# Nanobody design against a bacterial putative zinc ribbon domain-containing protein

Target, a putative zinc ribbon domain-containing protein (possibly one domain of it): MDFCQSCGMPLENPGDHGTGSDGGIDNDYWCHCLVAGRFTEPDITMEEMIDKVVGYMENHADIPKGQARPMLVTFMPTLKRWKGEGYFPPTLKHKN

Starting nanobody (numbered sequentially, like the target): EVQLVESGGGLVQAGGSLRLSCVASGIGASLNFAAWYRQPPGNERDWVATILGDVTRYADSVKGRFTVSRDNAKNTLYLQMNSLEPEDTATYYCWDLSRKIWGQGTLVTVSS

Predicted structure:
């Protein structure tokens, strides 16, 4: 994926990616969201994640205050983590 | 330097249509995560539509009337606006997450 399926962070380089349960690069999640096949914040809610990303966008992406949230509330539920797909171990995602 | 340039704005009667374009230029330009915002006269900039990969999402006020799309070969984001209403009058801005930049805007005026 071109962006994290938990928070929406762009995944442009291999170092941006999280790691799977086998220690390999995960294709779906950011390195600060998935480590060794586990979410770094396993109990965070989607609303709490939206709050964090709103703060990031307003502080670092030149979005006017109050204008990131309308977009994120429609977008965040489409991500794999939040629509119930979660993380699948690499052996479930690869053909052998 | 990466720049976003919007175009296609103008004066249109209510019920009419316009297609806006946002061209990304410069080395490394990308519109994989991009959005349209609009600023009505005297108001704040409001979110209109987002494209992220193949996923599109819209503000409720424009759902069913507006369509966002992207042509990667031309590094261009489009906003097709149909069934325009006077409340759609605004300066429309393109925004890109990867570069954290805005375009300069294109004015849309919808007359009753």
């Amino acid at each position: 994926m071109d962006f994290c399926q938990s928070c929406g962070m762009p995944l442009e380089n291999p170092g941006d990616h999280g790691t799977g349960s086998d220690g390999g690069i995960d294709n779906d999640y950011w390195c600060h969201c998935l480590v060794a096949g586990r979410f770094t914040e396993p109990d965070i809610t989607m609303e709490e994640m939206i709050d964090k990303v709103v703060g990031y966008m307003e502080n670092h992406a030149d979005i006017p205050k109050g204008q990131a949230r309308p977009m994120l509330v429609t977008f965040m539920p489409t991500l794999k983590r939040w629509k119930g797909e979660g993380y699948f171990p690499p052996t479930l995602k690869h053909k052998n | 330097e990466v720049q976003l340039v919007e175009s296609g704005g103008g004066l249109v009667q209510a019920g009419g249509s316009l297609r806006l374009s946002c061209v990304a230029s410069g080395i490394g330009a990308s519109l994989n995560f991009a959005a349209w915002y609009r600023q009505p006269p005297g108001n704040e900039r409001d979110w209109v539509a987002t494209i992220l990969g193949d996923v599109t999402r819209y503000a409720d006020s424009v759902k069913g009337r507006f369509t966002v799309s992207r042509d990667n070969a031309k590094n261009t984001l489009y906003l097709q606006m149909n069934s325009l209403e006077p409340e759609d009058t605004a300066t429309y801005y393109c925004w890109d997450l990867s570069r954290k930049i805005w375009g300069q805007g294109t004015l849309v005026t919808v007359s009753s």

All structures and effects on binding described here were predicted computationally, and none was measured.

## The CDRs and the target's central face

The Asn32Ser + Ala35Met + Arg57Ile mutant was assessed for binding to the target and was predicted to bind far more strongly than its parent, the starting design. In CDR1, Asn32 had only grazed target Asp2, whereas Ser32 lay against target Met1 and hydrogen-bonded to target Glu12. Ala35 had made no lasting contact, but the longer Met35 reached a hydrophobic patch formed by target Met57, Ile63 and Met71. In CDR2, Arg57 had touched target Thr74 and Thr78 and hydrogen-bonded to the Thr74 backbone, while Ile57 sat on target Met71 and Phe75.

Elsewhere, binder Glu44 gained a hydrogen bond to target Gln67, binder Val55 met target Phe3, and binder Thr50 drew away from target Met71. Better coverage of the nonpolar surface probably helped, although no single edit could be credited. This mutant became the parent.

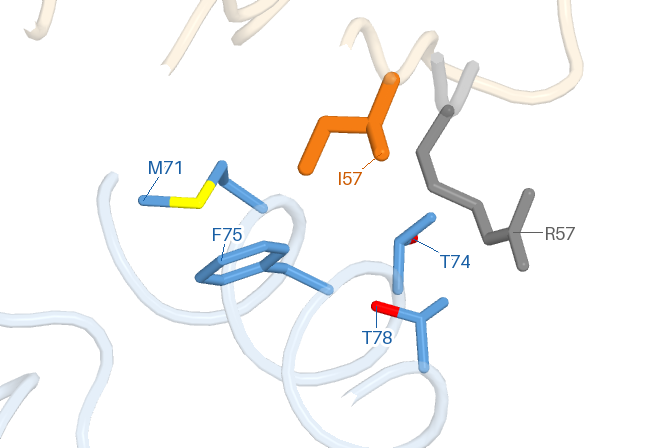
Arg57Ile beside target Met71, Thr74, Phe75 and Thr78, with the old side chain in gray, the new one in orange and the target's residues in blue. Only one of the repeated predictions is pictured each time, with dashes for its possible hydrogen bonds; some don't hold up in repeat predictions, and the text doesn't count them.

One would expect the Leu97Thr mutant to bind the target far more weakly than the parent. Leu97, in CDR3, had rested on target Pro10, and with threonine there the nanobody could not be placed reliably. Threonine is shorter, more polar and branched close to the backbone, so it probably could not reproduce leucine's nonpolar fit against the proline ring. Leu97 stayed.

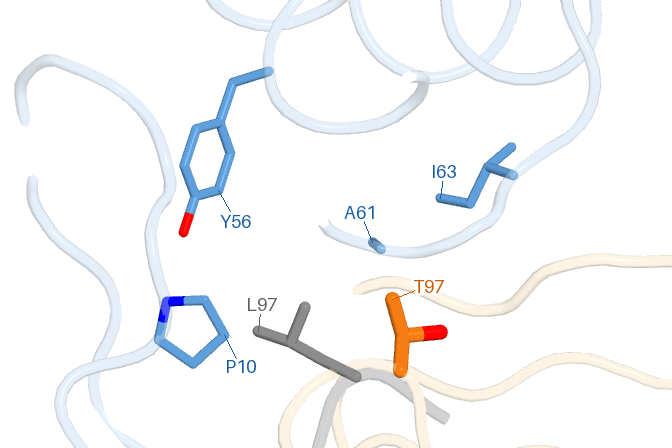
Leu97Thr with target Pro10, Tyr56, Ala61 and Ile63.

After Met35Tyr + Leu52Trp + Gly53Tyr, predicted binding fell sharply. Tyr35 kept Met35's contacts with target Met57 and Met71 but lost target Ile63. In CDR2, Trp52 retained Leu52's contacts with target Phe3 and Phe75, added target Met71 and Gly8, and hydrogen-bonded to the Gly8 backbone. Gly53 had scarcely reached target Met1, whereas Tyr53 lay on target Asp2 and Phe3 and hydrogen-bonded to Asp2.

Binder Phe33 also picked up target Asp2 and Phe3, and binder Ser98 bonded to target Glu12. However, the hydrogen bonds from binder Glu44 to target Gln67 and from binder Trp95 to the target Ala61 backbone disappeared. The added bulk may have shifted the nanobody, making new contacts at the expense of better ones. None of the edits was kept.

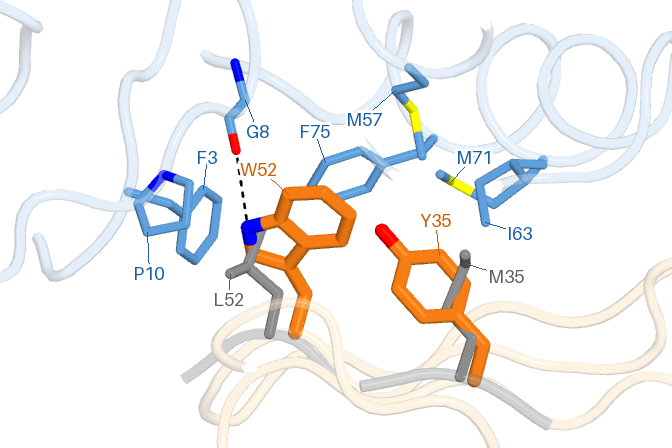
Leu52Trp and Met35Tyr among target Phe3, Gly8, Pro10, Met57, Ile63, Met71 and Phe75.

## CDR1 and CDR2 near the target's N-terminal loop

When Val55Leu was introduced into the parent, predicted binding was essentially unchanged. Val55, in CDR2, had touched target Phe3, and the longer leucine reached target Phe75 as well. Meanwhile binder Trp95 stopped packing against target Ala61, so the gain and the loss may have offset each other. The parent kept Val55.

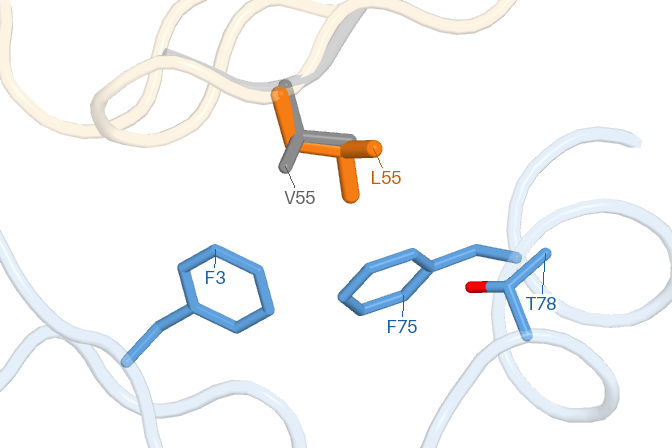
Val55Leu with target Phe3, Phe75 and Thr78.

Engineered into the parent, Phe33Ser loosened binding in the prediction. The CDR1 phenylalanine had spanned target Pro10 and Met71, linking the N-terminal loop to a helix. Serine reached neither and only brushed target Met1. Losing the ring probably left this nonpolar surface uncovered, and Phe33 was retained.

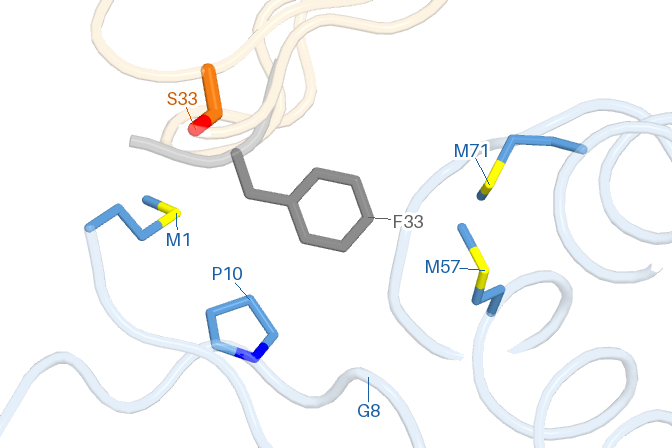
Phe33Ser with target Met1, Gly8, Pro10, Met57 and Met71.

For Leu52Val, the prediction was that binding went up. Leucine and valine both sat against target Phe3 and Phe75, so the contacts did not explain the gain. A compact hydrophobic side chain may simply have fitted more easily beside these rings, which would also agree with the poor showing of the mutant that included Trp52. Val52 was carried forward.

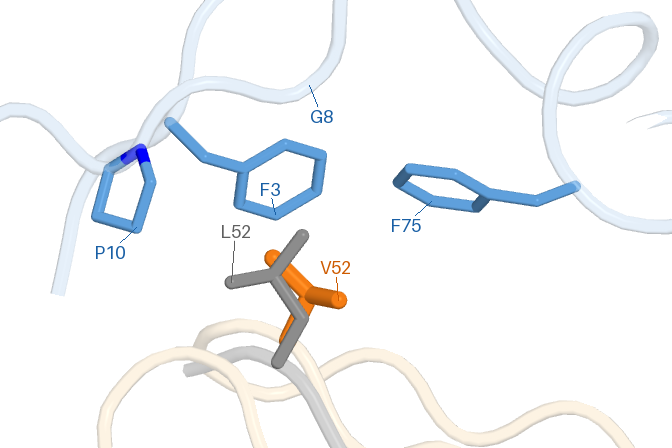
Leu52Val with target Phe3, Gly8, Pro10 and Phe75.

## CDR3 and the target's helices

The Phe33Leu + Ile57Ser + Trp95Phe mutant was predicted to bind much less strongly than the parent. Phe33 had covered target Pro10 and Met71, and Ile57 had covered target Met71, Thr74 and Phe75. Trp95, in CDR3, had lain on target Met57, Ala61 and Ile63 and hydrogen-bonded to the Ala61 backbone. The mutant had no dependable pose from which to read new contacts. Every edit shrank a hydrophobic side chain, and phenylalanine lacks tryptophan's hydrogen-bonding NH, but their separate effects could not be told apart. The parent was unchanged.

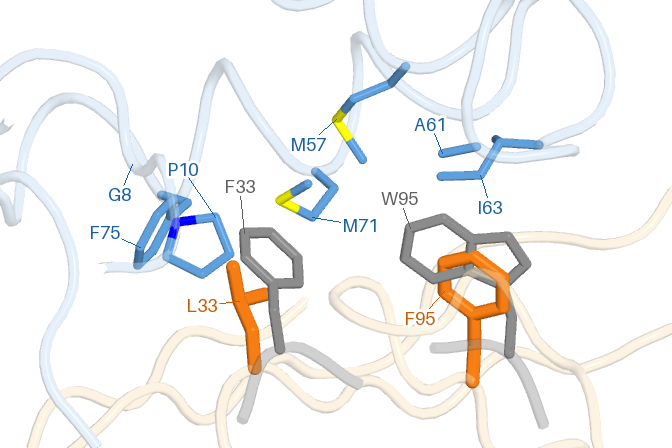
Trp95Phe and Phe33Leu with target Gly8, Pro10, Met57, Ala61, Ile63, Met71 and Phe75.

Compared with the parent, the Ile101Ser mutant was expected to bind more tightly. Ile101, in CDR3, had no persistent contact with the target, and Ser101 came only into marginal contact with target Asp62. That was too little to account for the result. A small polar residue may have suited the neighborhood of an acidic side chain, or helped the loop position the adjacent binder Trp102. Ser101 joined the parent.

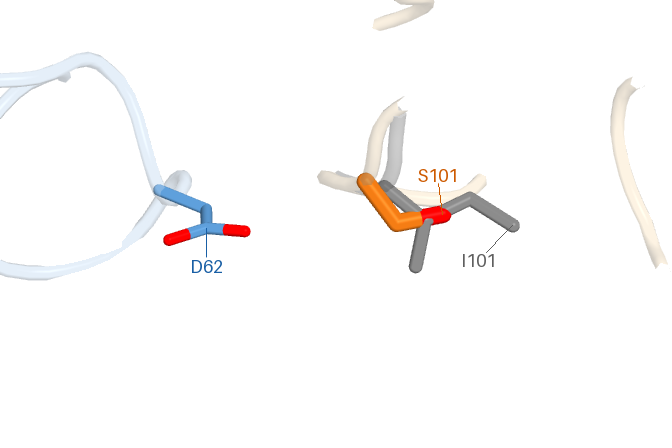
Ile101Ser beside target Asp62.

With Thr50Leu + Ile57His, predicted binding improved. Thr50, in CDR2, had hardly touched target Met71, whereas Leu50 settled against both Met71 and target Phe75. His57 kept Ile57's contacts with target Thr74 and Phe75, gave up target Met71 and gained target Thr78. Binder Ser32 also packed against target Glu12, while binder Met35 lost target Met57.

The edits may have complemented each other, with leucine covering the hydrophobic part of the helix and histidine facing its more polar threonines. Neither was tested alone, and both were carried forward.

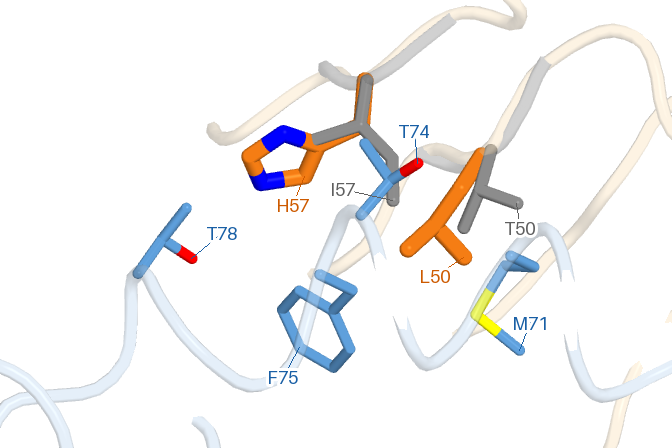
Ile57His and Thr50Leu against target Met71, Thr74, Phe75 and Thr78.

Introducing Trp95Ile greatly weakened predicted binding. Trp95 had combined broad contact across target Met57, Ala61 and Ile63 with a hydrogen bond to the Ala61 backbone, and the isoleucine mutant found no convincing binding mode. Hydrophobicity alone was apparently not enough here, since isoleucine offers neither a large flat ring nor a side-chain hydrogen-bond donor. The mutant containing Phe95, which also lacked the donor, had fared similarly. Trp95 stayed.

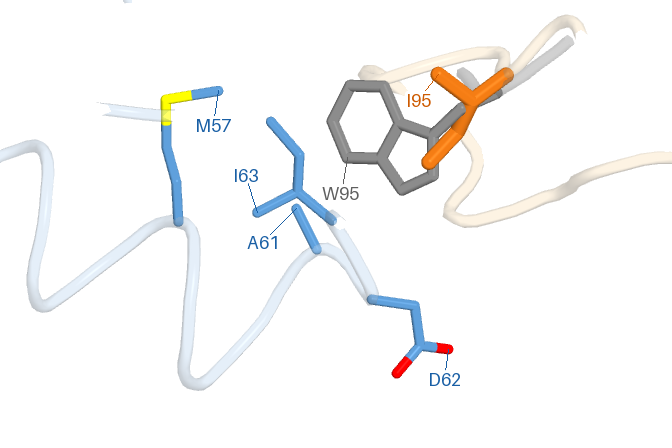
Trp95Ile with target Met57, Ala61, Asp62 and Ile63.

Placed in the parent, Met35Glu severely loosened the modelled binding. Met35 had been in contact with target Met71, and the mutant's position on the target was too uncertain to assign contacts. Glutamate is similar in length to methionine, but in the parent's pose it would put a charge beside target Met57, Ile63 and Met71. Removing water from a carboxylate without giving it a polar partner is costly, which probably explained the loss. Met35 was retained.

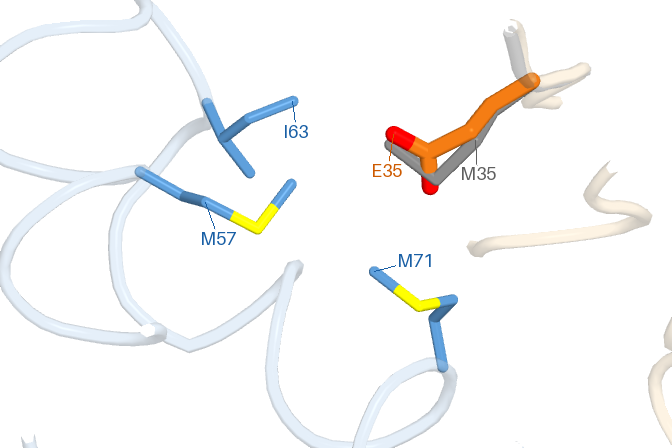
Met35Glu, overlaid on the parent's pose, with target Met57, Ile63 and Met71.

The call for Leu50Tyr was that predicted binding went steeply down. Tyr50 kept leucine's contacts with target Met71 and Phe75, and added both packing and a hydrogen bond to the backbone at target Thr74. Binder Phe33 gained target Phe3 and Phe75, but binder Ser32 lost target Pro10 and Glu12, including its hydrogen bond to Glu12. The larger ring seemed to have rearranged the interface at CDR1's expense, despite making more contact locally. The parent kept Leu50.

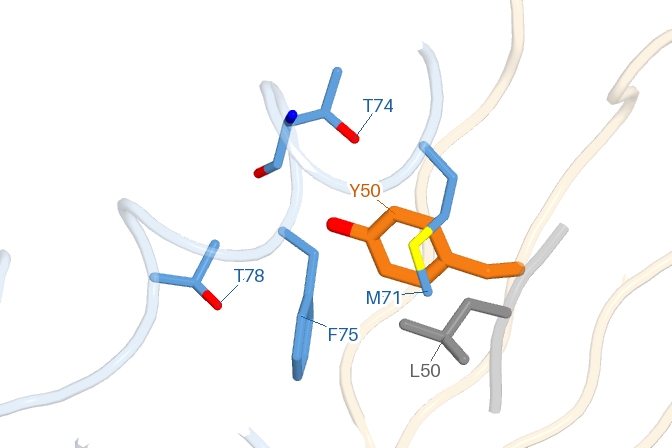
Leu50Tyr against target Met71, Thr74, Phe75 and Thr78.

The His57Phe mutant was computed to bind the target less strongly than the parent. Both rings lay against target Thr74, Phe75 and Thr78, so the contacts gave no clear reason. The smaller, more polar histidine may have been a better match for the flanking threonines, although the earlier gain with Ile57 present suggested that polarity was not essential. His57 stayed.

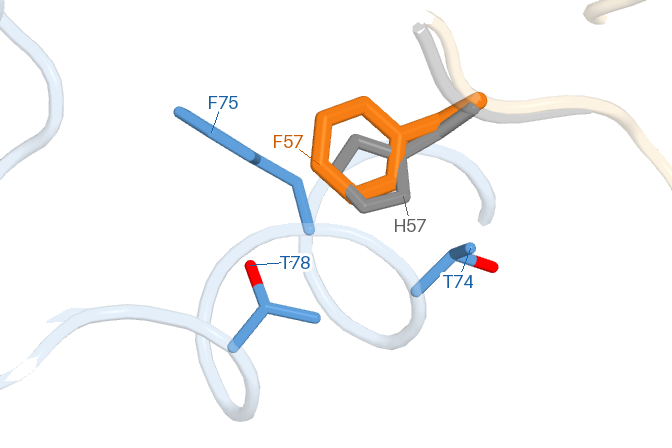
His57Phe against target Thr74, Phe75 and Thr78.

## The surface around target Pro10

One would expect the Leu50Ile + Leu97Gln mutant to bind much more weakly than the parent. Ile50 kept Leu50's contact with target Met71 but no longer reached target Phe75. Gln97 still touched target Pro10, as Leu97 had, but presented a polar amide to the nonpolar ring. In CDR1, Ser32 stopped packing on target Pro10 and Glu12, and Phe33 lost target Met71. Either edit could have been responsible, though the result agreed with the earlier sign that position 97 preferred leucine to a polar residue. Neither was kept.

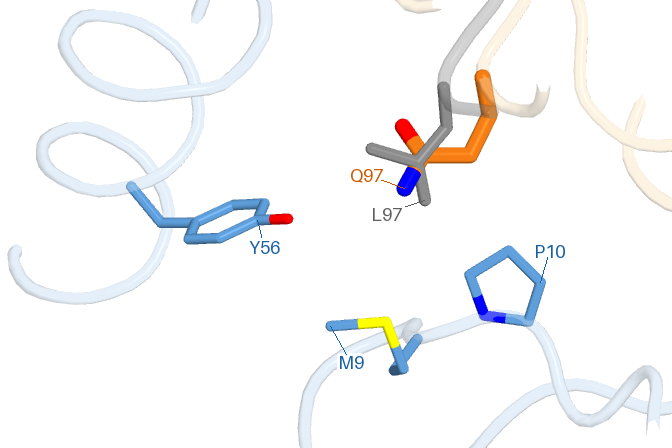
Leu97Gln with target Met9, Pro10 and Tyr56.

After Ser32Asn + Met35Ala + Gly53Val, predicted binding was greatly reduced. Ser32 had touched target Met1, Pro10 and Glu12 and hydrogen-bonded to Glu12, whereas Asn32 kept only Met1. Ala35 barely reached target Met71, which Met35 had covered. Val53 made firmer contact with target Met1 and Phe3 than glycine had.

Binder Phe33 gained target Phe75 and binder Lys100 gained target His60, but binder Glu44 lost its hydrogen bond to target Gln67. Returning positions 32 and 35 to their starting residues plausibly undid earlier gains, although Val53 could also have strained CDR2. The parent was unchanged.

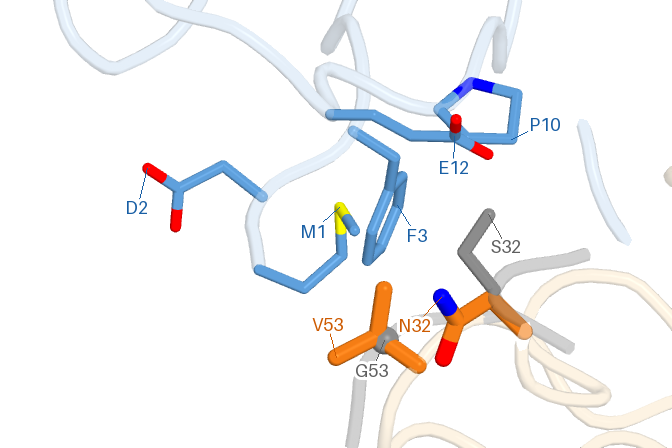
Ser32Asn and Gly53Val with target Met1, Asp2, Phe3, Pro10 and Glu12.

When Phe33Lys + Asp54Asn + Leu97Val was introduced, predicted binding was heavily weakened. Phe33 had lain on target Pro10 and Met71 and Leu97 on target Pro10, while Asp54, in CDR2, had no stable contact. No trustworthy pose emerged for the mutant. Lysine would bring a charge to a nonpolar surface, and valine shares the short, branched shape of the threonine tried earlier at position 97. Those edits were the likelier causes, though none was isolated, and the parent was retained.

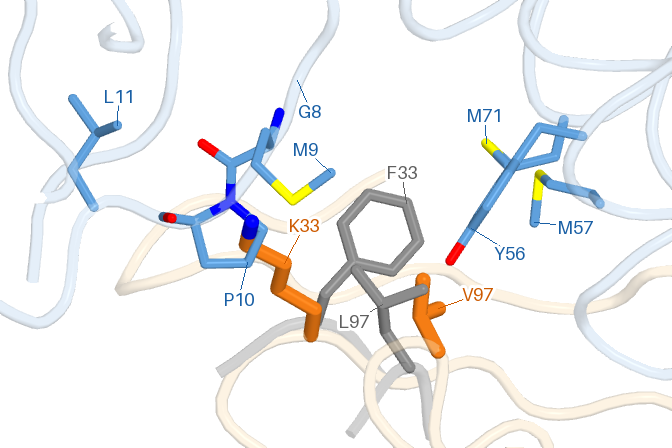
Phe33Lys and Leu97Val, overlaid on the parent's pose, with target Gly8, Met9, Pro10, Leu11, Tyr56, Met57 and Met71.

## The whole interface

The best design carried Asn32Ser + Ala35Met + Thr50Leu + Leu52Val + Arg57His + Ile101Ser. It was predicted to bind far more strongly than the starting nanobody, and its interface was modelled with confidence.

Final nanobody: EVQLVESGGGLVQAGGSLRLSCVASGIGASLSFAMWYRQPPGNERDWVALIVGDVTHYADSVKGRFTVSRDNAKNTLYLQMNSLEPEDTATYYCWDLSRKSWGQGTLVTVSS

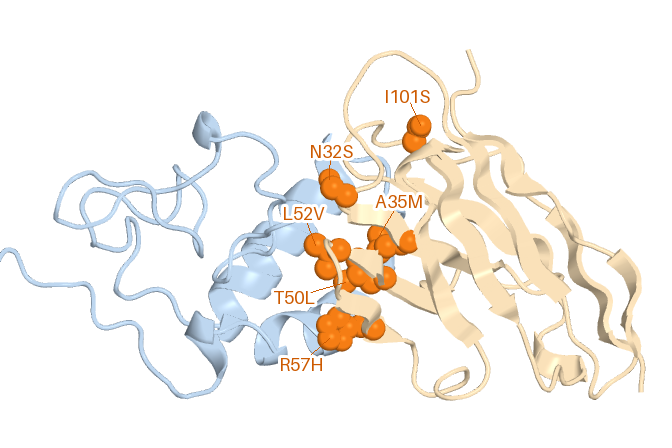
The final complex, with the target in pale blue, the binder in pale orange and the side chains that differ from the start as orange spheres.

The predictions favored closely fitted hydrophobic side chains over the target's central face. These were binder Met35 on target Met71, Leu50 on target Met71 and Phe75, and a compact Val52 on target Phe3 and Phe75. Target Pro10 was best served by binder Phe33 and Leu97, and the patch at target Met57, Ala61 and Ile63 by binder Trp95, with its ring and hydrogen-bond donor. Binder position 55 accepted either valine or leucine.

Around this core, the favored design had Ser32 hydrogen-bonded to target Glu12, His57 between target Thr74 and Thr78, and a small polar Ser101 near target Asp62. Its framework contributed too, though these positions were never edited. Binder Tyr37 and Glu44 bonded to target Gln67, and Trp47 lay on target Pro70, Met71 and Thr74. Binder Trp102 covered target Ile63 and Pro64 and bonded to the Asp62 backbone.

The predictions argued against a charge at binder position 35, smaller or polar replacements for Phe33, Trp95 and Leu97, tyrosine at 50 and phenylalanine at 57. Larger residues at 52 and 53 were also suspect, though tested only in combinations. Extra contacts from bulky side chains were not favored when they came with the loss of hydrogen bonds elsewhere in the interface.